# A nanobody against a bacterial acyl-CoA-binding protein

A phenylalanine in a loop, just after a pair of glycines, is the landmark of this site on a bacterial acyl-CoA-binding protein (ACBP). Beside it runs a helix with a second phenylalanine, a methionine and some acidic residues. All structures and binding effects here are inferred by computation, not observed.

Target: MVTDQEFQQAVSQSQQLSKRPSNEELLKLYALYKQATEGDVKGERPGGFDFKAMAKYGAWEEQKGKSAEQAKQEYVALVSGLQQRLG

Starting nanobody: QVQLVESGGGLVQPGGSLRLSCAASGFISRIYAIGWYRQAPGKQRELVARFTIARGINYADSVKGRFTISGDNAKNTVYLQMNSLKPEDTAVYYCNALLRLRSGSTRYYDYWGQGTQVTVSS

The two are predicted to dock like this:
Amino acid sequence: MVTDQEFQQAVSQSQQLSKRPSNEELLKLYALYKQATEGDVKGERPGGFDFKAMAKYGAWEEQKGKSAEQAKQEYVALVSGLQQRLG
Amino acid sequence: QVQLVESGGGLVQPGGSLRLSCAASGFISRIYAIGWYRQAPGKQRELVARFTIARGINYADSVKGRFTISGDNAKNTVYLQMNSLKPEDTAVYYCNALLRLRSGSTRYYDYWGQGTQVTVSS
Repeated sequence: MVTDQEFQQAVSQSQQLSKRPSNEELLKLYALYKQATEGDVKGERPGGFDFKAMAKYGAWEEQKGKSAEQAKQEYVALVSGLQQRLG
Repeated sequence: QVQLVESGGGLVQPGGSLRLSCAASGFISRIYAIGWYRQAPGKQRELVARFTIARGINYADSVKGRFTISGDNAKNTVYLQMNSLKPEDTAVYYCNALLRLRSGSTRYYDYWGQGTQVTVSS
């Protein structure tokens, strides 16, 4: 179980990586953050084929059902792994 | 189910450009991936460019920097902009959609358009 302080530290650390994570990793960070702070995905899937908006919605939707606690734990773990690999 | 209709193919000189369109209809809210494949004479069908929900865009190495997949926000249409065309890009280009009808299912359903011919020749 991660504390709110540990979660906020991971959020700060994710913004200070020496190298940029892949687009997939950035989407995962975004999705876990949204799940942890706002819960399950809300609203309709974006209309048309707006790929950027669809990717964000889809990544968040994949986290549906996770508790805030679980999403925070996964977020912290992902950032820890990124720090080891990307500095 | 989903229906896919390609257009925009044709004959073009090397170095030229074409834009392919894929108009989608039906259960497009269930689309998990959509993109373009091609099949040249005597070769197997190969991935060109694909958008996967939650994963983003992927291109074949042979087309990176020359081809761009995009979508139209106001329409249910996906485009393939093909620049700097080469004779080896000659192929039938197919729009493909992969649907996942149930959340959590490992079962995916492929839908294909009928294809549009692109010929790059002097």

Numbering is sequential along each chain, not by an antibody scheme. Replacements are always in the binder, and each step is compared with the incumbent, the best design so far. Both starting chains have a Phe51.

## CDR2 and the helical face

Step 1 combines Ser29Thr and Arg55Ser. Ser29, in CDR1, grazes target Arg45, while Arg55, in CDR2, forms salt bridges with target Glu24 and Glu62. The thing to know about this pair is that it weakens the predicted interaction. No reliable binding geometry emerges. Serine cannot pair charges with the glutamates, a plausible cost, though Thr29 may contribute.

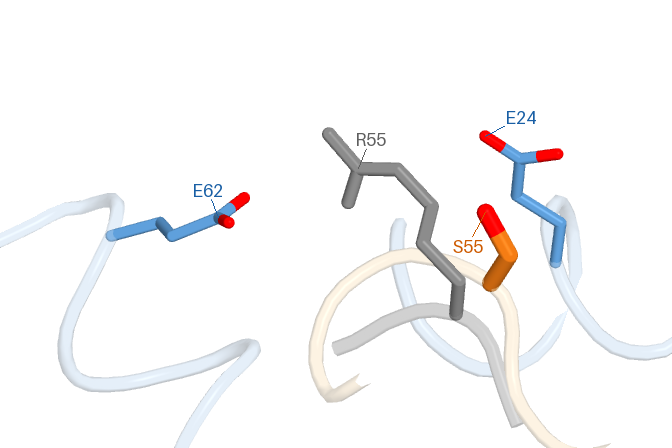
Arg55Ser, overlaid on the incumbent's pose near Glu24 and Glu62, with the old side chain gray, the new one orange and target residues blue. Only one of the repeated predictions is pictured each time, with dashes for its possible hydrogen bonds; the text counts only contacts that most of the models share.

Step 2 makes Thr52Ile and Asn58Ser, at CDR2 positions without lasting target contact. Carrying both, the binder is expected to attach about as firmly as before. The new residues also stay clear of the target, which probably explains the indifference. Neither is kept.

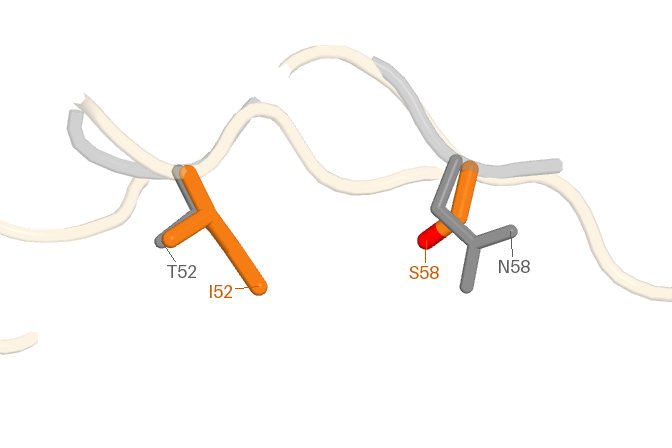
Thr52Ile and Asn58Ser, with no target residue close enough to draw.

Step 3 pairs Ile53Gly with Gly104Arg. Ile53 rests against target Met54 and Gly58, whereas Gly104, in CDR3, has no regular partner. When these are introduced, the modelled complex is much weaker, and its arrangement is uncertain. Removing the isoleucine side chain probably uncovers a hydrophobic patch on the helix.

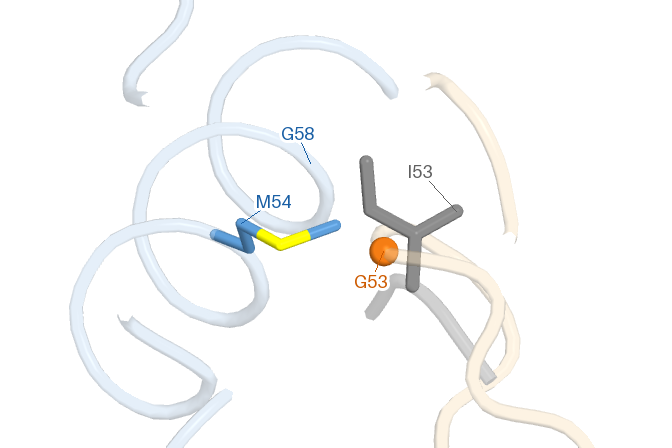
Ile53Gly beside target Met54 and Gly58.

Step 4 tries Ser29Gln and Ile53Pro, changing the light touch on target Arg45 and the cover over Met54 and Gly58. In our computational screen, the pair is predicted to weaken binding sharply. The binder cannot be placed with confidence. Proline lacks isoleucine's reach and constrains the backbone, either of which could disturb CDR2.

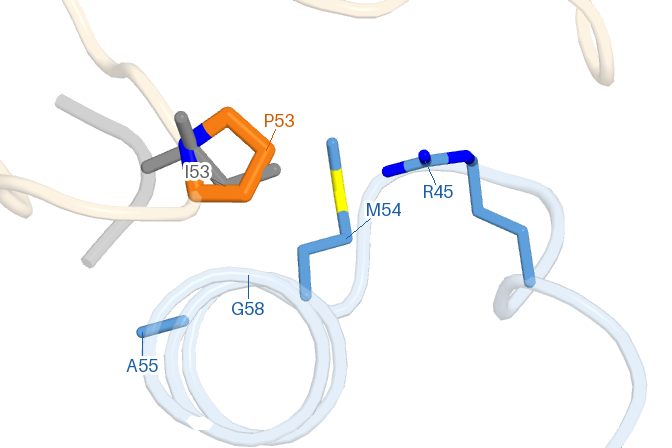
Ile53Pro with target Arg45, Met54, Ala55 and Gly58.

Step 5 introduces Phe51Met and Ala54Ile. Binder Phe51 lies against target Phe51, Met54 and Ala55, and binder Ala54 against target Ala59 and Glu62. These replacements greatly weaken the predicted interaction, leaving no trustworthy pose. A branched side chain may not fit where alanine meets the helix, although methionine's share is unknown.

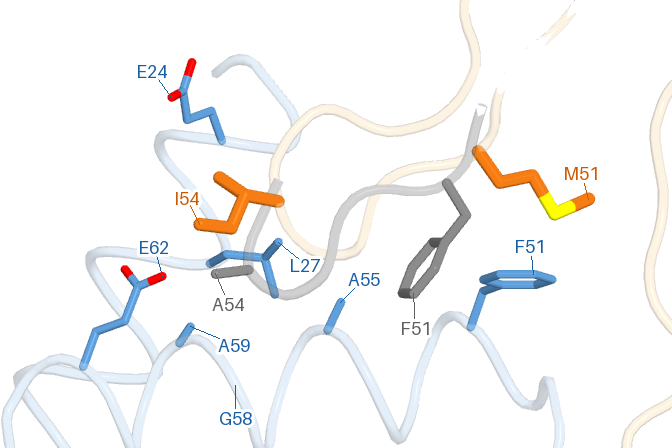
Ala54Ile and Phe51Met near target Phe51, Ala55, Ala59 and Glu62.

Step 6 joins Ala54Glu to Arg55Ser, altering the alanine beside target Ala59 and Glu62 and the arginine that bridges to Glu24 and Glu62. The binder is expected to attach far less firmly, and its position is unresolved. Trading a positive charge for a negative one probably suits this acidic edge poorly.

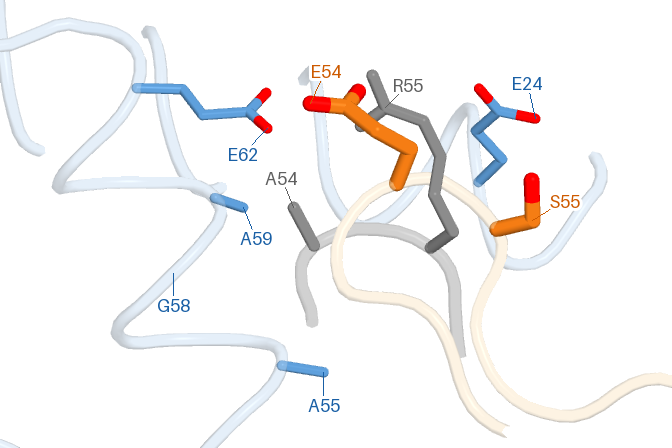
Ala54Glu and Arg55Ser, overlaid on the incumbent's pose near target Glu24, Ala59 and Glu62.

Step 7 combines Ile53Gly with Ser103Gly. Ile53 covers target Met54 and Gly58, and Ser103, in CDR3, makes no steady contact. The modelled complex is much weaker, with no dependable geometry. Gly53 has now fared badly alongside different CDR3 changes, which points to the missing isoleucine.

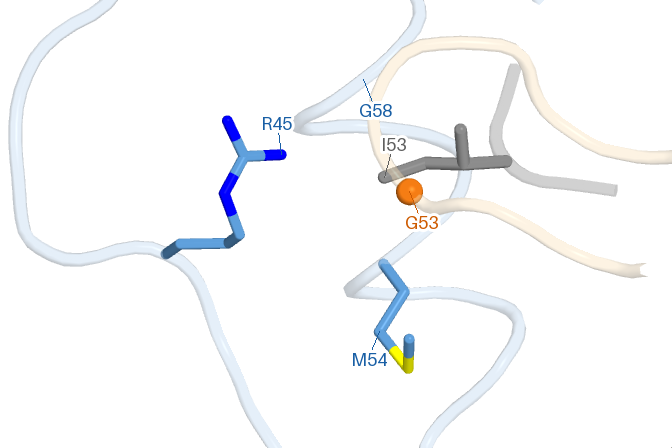
Ile53Gly with target Arg45, Met54 and Gly58.

## CDR1 and the target's phenylalanines

Step 8 makes Ile34Val and Ser103Glu. Ile34, in CDR1, touches target Phe49, while Ser103 has no consistent partner. The screen predicts essentially unchanged binding, so the incumbent stays. Val34 meets both target phenylalanines, binder Ile31 gains target Gly48 and Met54, and binder Asn73 gains Gly47. Glu103 forms a salt bridge with target Arg45 but also approaches Glu61, so attraction and repulsion may cancel.

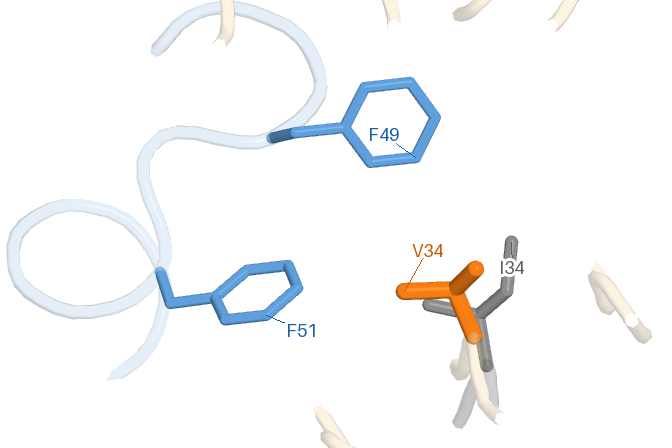
Ile34Val beside target Phe49 and Phe51.

Step 9 pairs Ser29Asp with Phe51Ser. Ser29 skims target Arg45, and the binder's ring contacts target Phe51, Met54 and Ala55. Together they strengthen the predicted interaction, and this design becomes the incumbent. Asp29 has no steady contact, and Ser51 retains only target Phe51. Binder Ile34 now reaches that ring too, while Asn73 meets target Gly47 and hydrogen-bonds to the Gly48 backbone. Binder Ala24 and Ile31 lose target Phe49, and Arg55 loses its bridge to Glu62. Removing a bulky ring may let the surfaces settle differently, but the replacements are not tested separately.

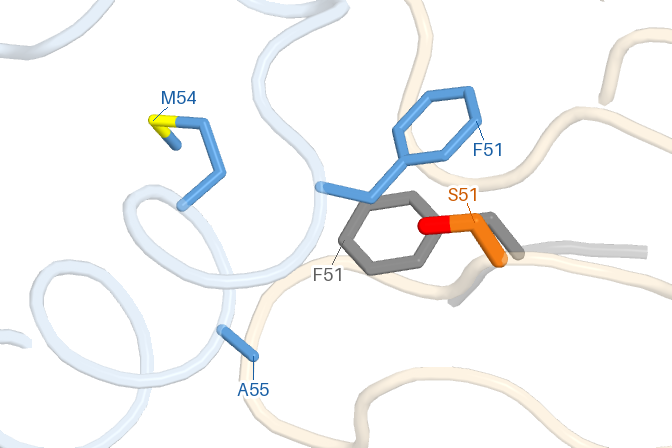
Phe51Ser with target Phe51, Met54 and Ala55.

Step 10 tries Ile34Ser and Ser51Leu. Ile34 touches both target phenylalanines, and Ser51 touches target Phe51. Carrying this pair, the binder is expected to hold far less firmly, and no convincing pose is found. Serine probably gives the rings a poor hydrophobic seat, and leucine may alter the fit around target Phe51.

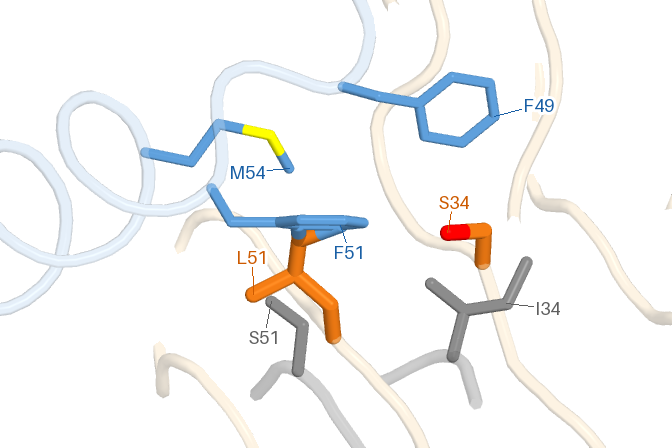
Ile34Ser and Ser51Leu near target Phe49, Phe51 and Met54.

Step 11 introduces Tyr32Thr and Ile53Val. Tyr32, in CDR1, only brushes target Glu62, and Ile53 leans on target Met54. With these in place, the computed complex is much weaker and poorly defined. Valine may be too short to cover the methionine, consistent with the glycine and proline variants, though Thr32 could also matter.

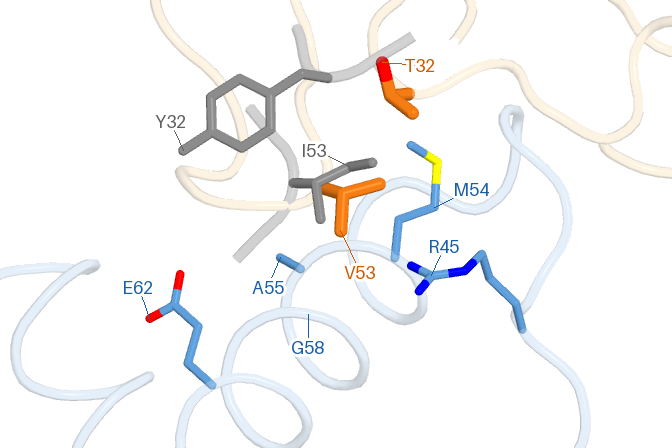
Ile53Val and Tyr32Thr near target Arg45, Met54, Gly58 and Glu62.

## The CDR2 turn

Step 12 makes Arg55Tyr and Gly56Trp. Arg55 currently bridges to target Glu24, and Gly56 makes glancing contact with target Leu27 and Ala55. Our screen predicts a large loss of binding, without a credible docked structure. The charge pair is removed, and the aromatic rings may be too bulky for this turn.

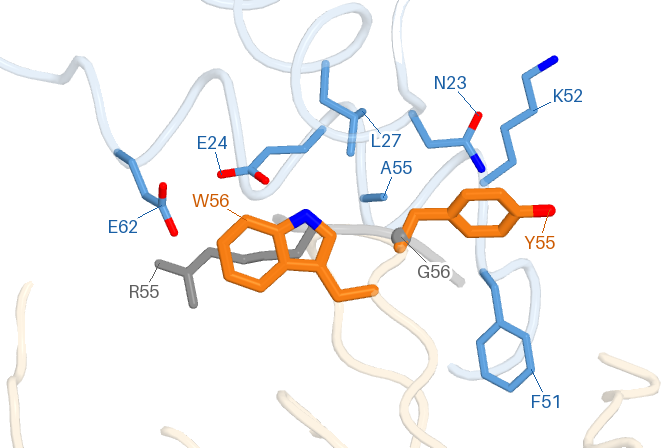
Arg55Tyr and Gly56Trp near target Glu24, Leu27, Ala55 and Glu62.

Step 13 combines Ile34Val and Ala54Gly. Ile34 contacts both target phenylalanines, and Ala54 sits against target Gly58, Ala59 and Glu62. The pair greatly strengthens the predicted interaction and is carried forward. Val34 keeps both rings, and Gly54 forms a backbone-to-backbone hydrogen bond with target Met54. Binder Ala24 regains target Phe49, and Asp29 makes a backbone hydrogen bond to Arg45. Binder Arg30, however, comes near that like-charged arginine, and Arg55 loses Glu24. Glycine plausibly lets the turn approach the helix more closely. Val34 was part of a neutral pair in step 8, which hints at Gly54 as the cause without isolating it.

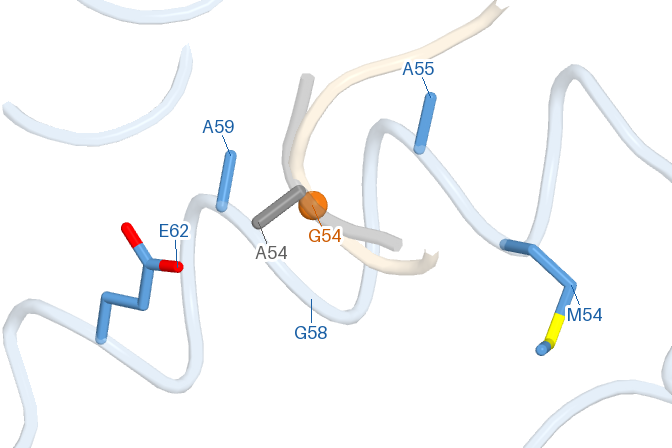
Ala54Gly with target Met54, Ala55, Gly58, Ala59 and Glu62.

Step 14 pairs Ser51Val with Arg55Met. Ser51 touches target Phe51, and Arg55 now bridges to target Glu62. The binder is expected to attach much less firmly, with its placement in doubt. Methionine has much of arginine's length but no charge, suggesting that charge matters here, though Val51 may share the cost.

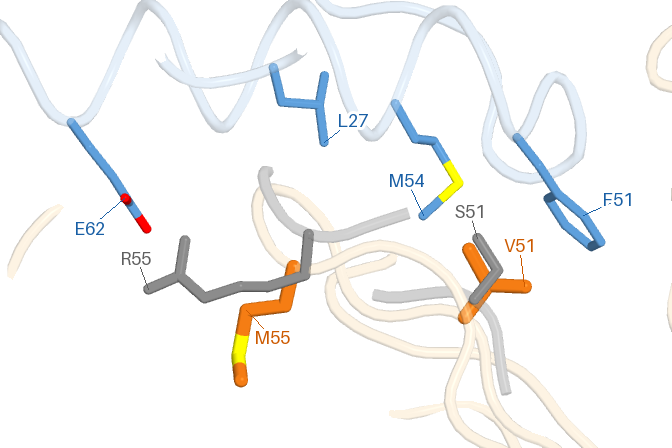
Ser51Val and Arg55Met near target Leu27, Phe51, Met54 and Glu62.

Step 15 tries Ser51Gly and Gly54Ala. Ser51 adjoins target Phe51, and Gly54 hydrogen-bonds to the backbone of target Met54. When both are introduced, the modelled complex is far weaker and has no reliable geometry. Restoring the methyl group may undo the close backbone approach, while Gly51 offers the target's ring no side chain at all.

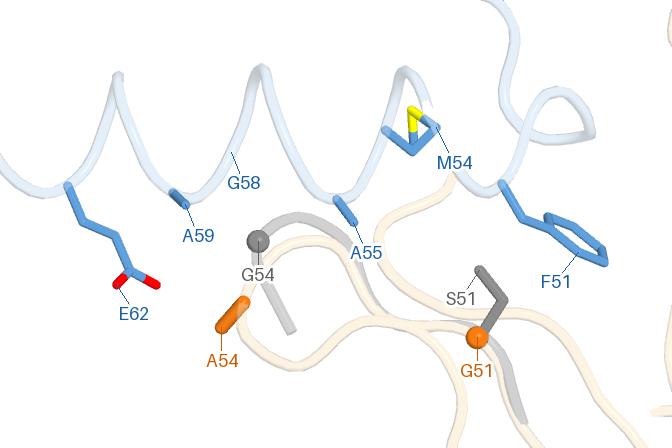
Gly54Ala and Ser51Gly, overlaid on the incumbent's pose near target Phe51, Met54, Gly58 and Glu62.

Step 16 makes Ile53Leu and Gly54Asp. Ile53 covers target Met54 and Gly58, next to Gly54's backbone bond with Met54. The screen predicts much weaker binding. Leu53 keeps both contacts and adds a backbone hydrogen bond with target Ala55. Asp54 touches Gly58 but lacks the Met54 bond and lies near target Glu62, whose salt bridge with binder Arg55 disappears. Repulsion from the aspartate is a likely explanation, echoing Glu54 in step 6.

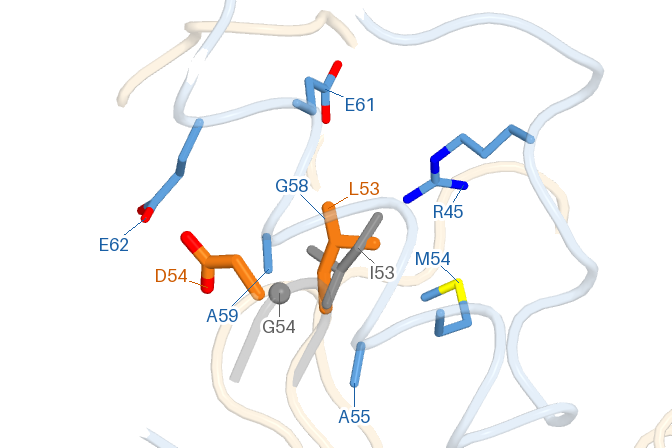
Ile53Leu and Gly54Asp near target Met54, Ala55, Gly58 and Glu62.

## Around target Arg45 and Phe51

Step 17 introduces Tyr32Asn and Arg102Ser. Tyr32 now grazes target Arg45, and Arg102, in CDR3, has no lasting contact. These replacements strengthen the predicted interaction and give a new incumbent. Asn32 hydrogen-bonds to Arg45, binder Arg30 is no longer pressed against that arginine, and Ser102 stays out of contact. A polar partner and less repulsion probably help, but neither replacement can be credited alone.

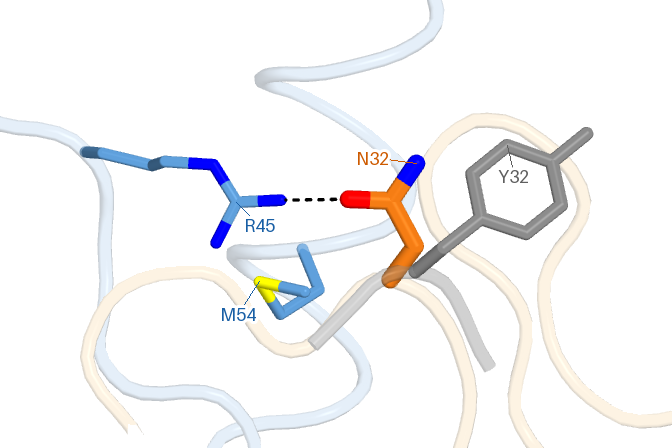
Tyr32Asn with target Arg45 and Met54.

Step 18 combines Ser51Phe and Gly54Ala, returning to the starting residues at the contact with target Phe51 and the backbone bond with target Met54. Carrying them, the binder is expected to attach far less firmly, and the model cannot settle on a pose. The added bulk may prevent the close fit that serine and glycine allow.

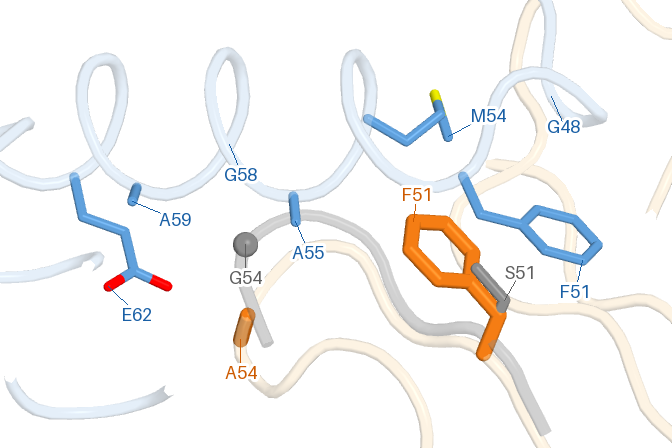
Gly54Ala and Ser51Phe, overlaid on the incumbent's pose near target Phe51, Met54, Ala55 and Gly58.

## The whole interface

The best design is that of step 17, carrying Ser29Asp, Tyr32Asn, Ile34Val, Phe51Ser, Ala54Gly and Arg102Ser. It is predicted to bind far better than the starting nanobody, through a confidently modelled interface.

Final nanobody: QVQLVESGGGLVQPGGSLRLSCAASGFIDRINAVGWYRQAPGKQRELVARSTIGRGINYADSVKGRFTISGDNAKNTVYLQMNSLKPEDTAVYYCNALLRLSSGSTRYYDYWGQGTQVTVSS

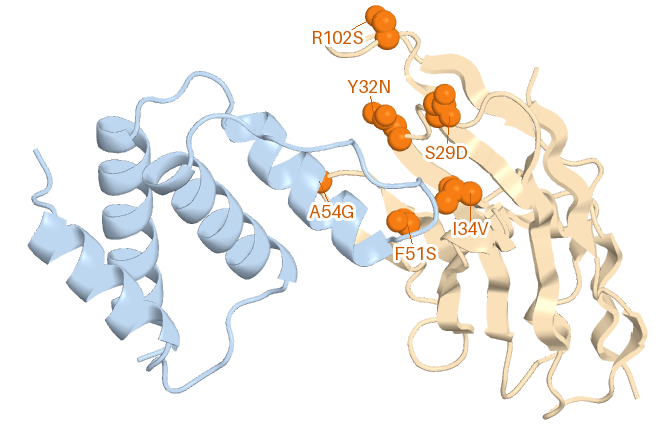
The final complex, with the target pale blue, the binder pale orange and side chains that differ from the start as orange spheres.

The predictions favor a largely hydrophobic seat for the target's phenylalanines, built substantially from framework residues. Binder Ala24, Ile31, Val34, Asn73, Asn76 and Val78 surround target Phe49, with Asn73 hydrogen-bonding to its backbone. Binder Val34, Ser51, Ile57, Ile69 and Val78 meet target Phe51. At binder position 34, valine or isoleucine serves. At 51, serine is favored, although every alternative was tried alongside another change.

Against the helix, the models favor a full-sized aliphatic side chain at binder position 53, glycine at 54 for backbone bonding to target Met54, and arginine at 55 for the nearby glutamates. Target Arg45 suits neutral hydrogen-bond partners, here binder Asn32 and the backbone at 29 and 31. The predictions disfavor shortening Ile53, adding bulk or negative charge at 54, removing the charge at 55, and probably crowding Arg45 with another positive residue.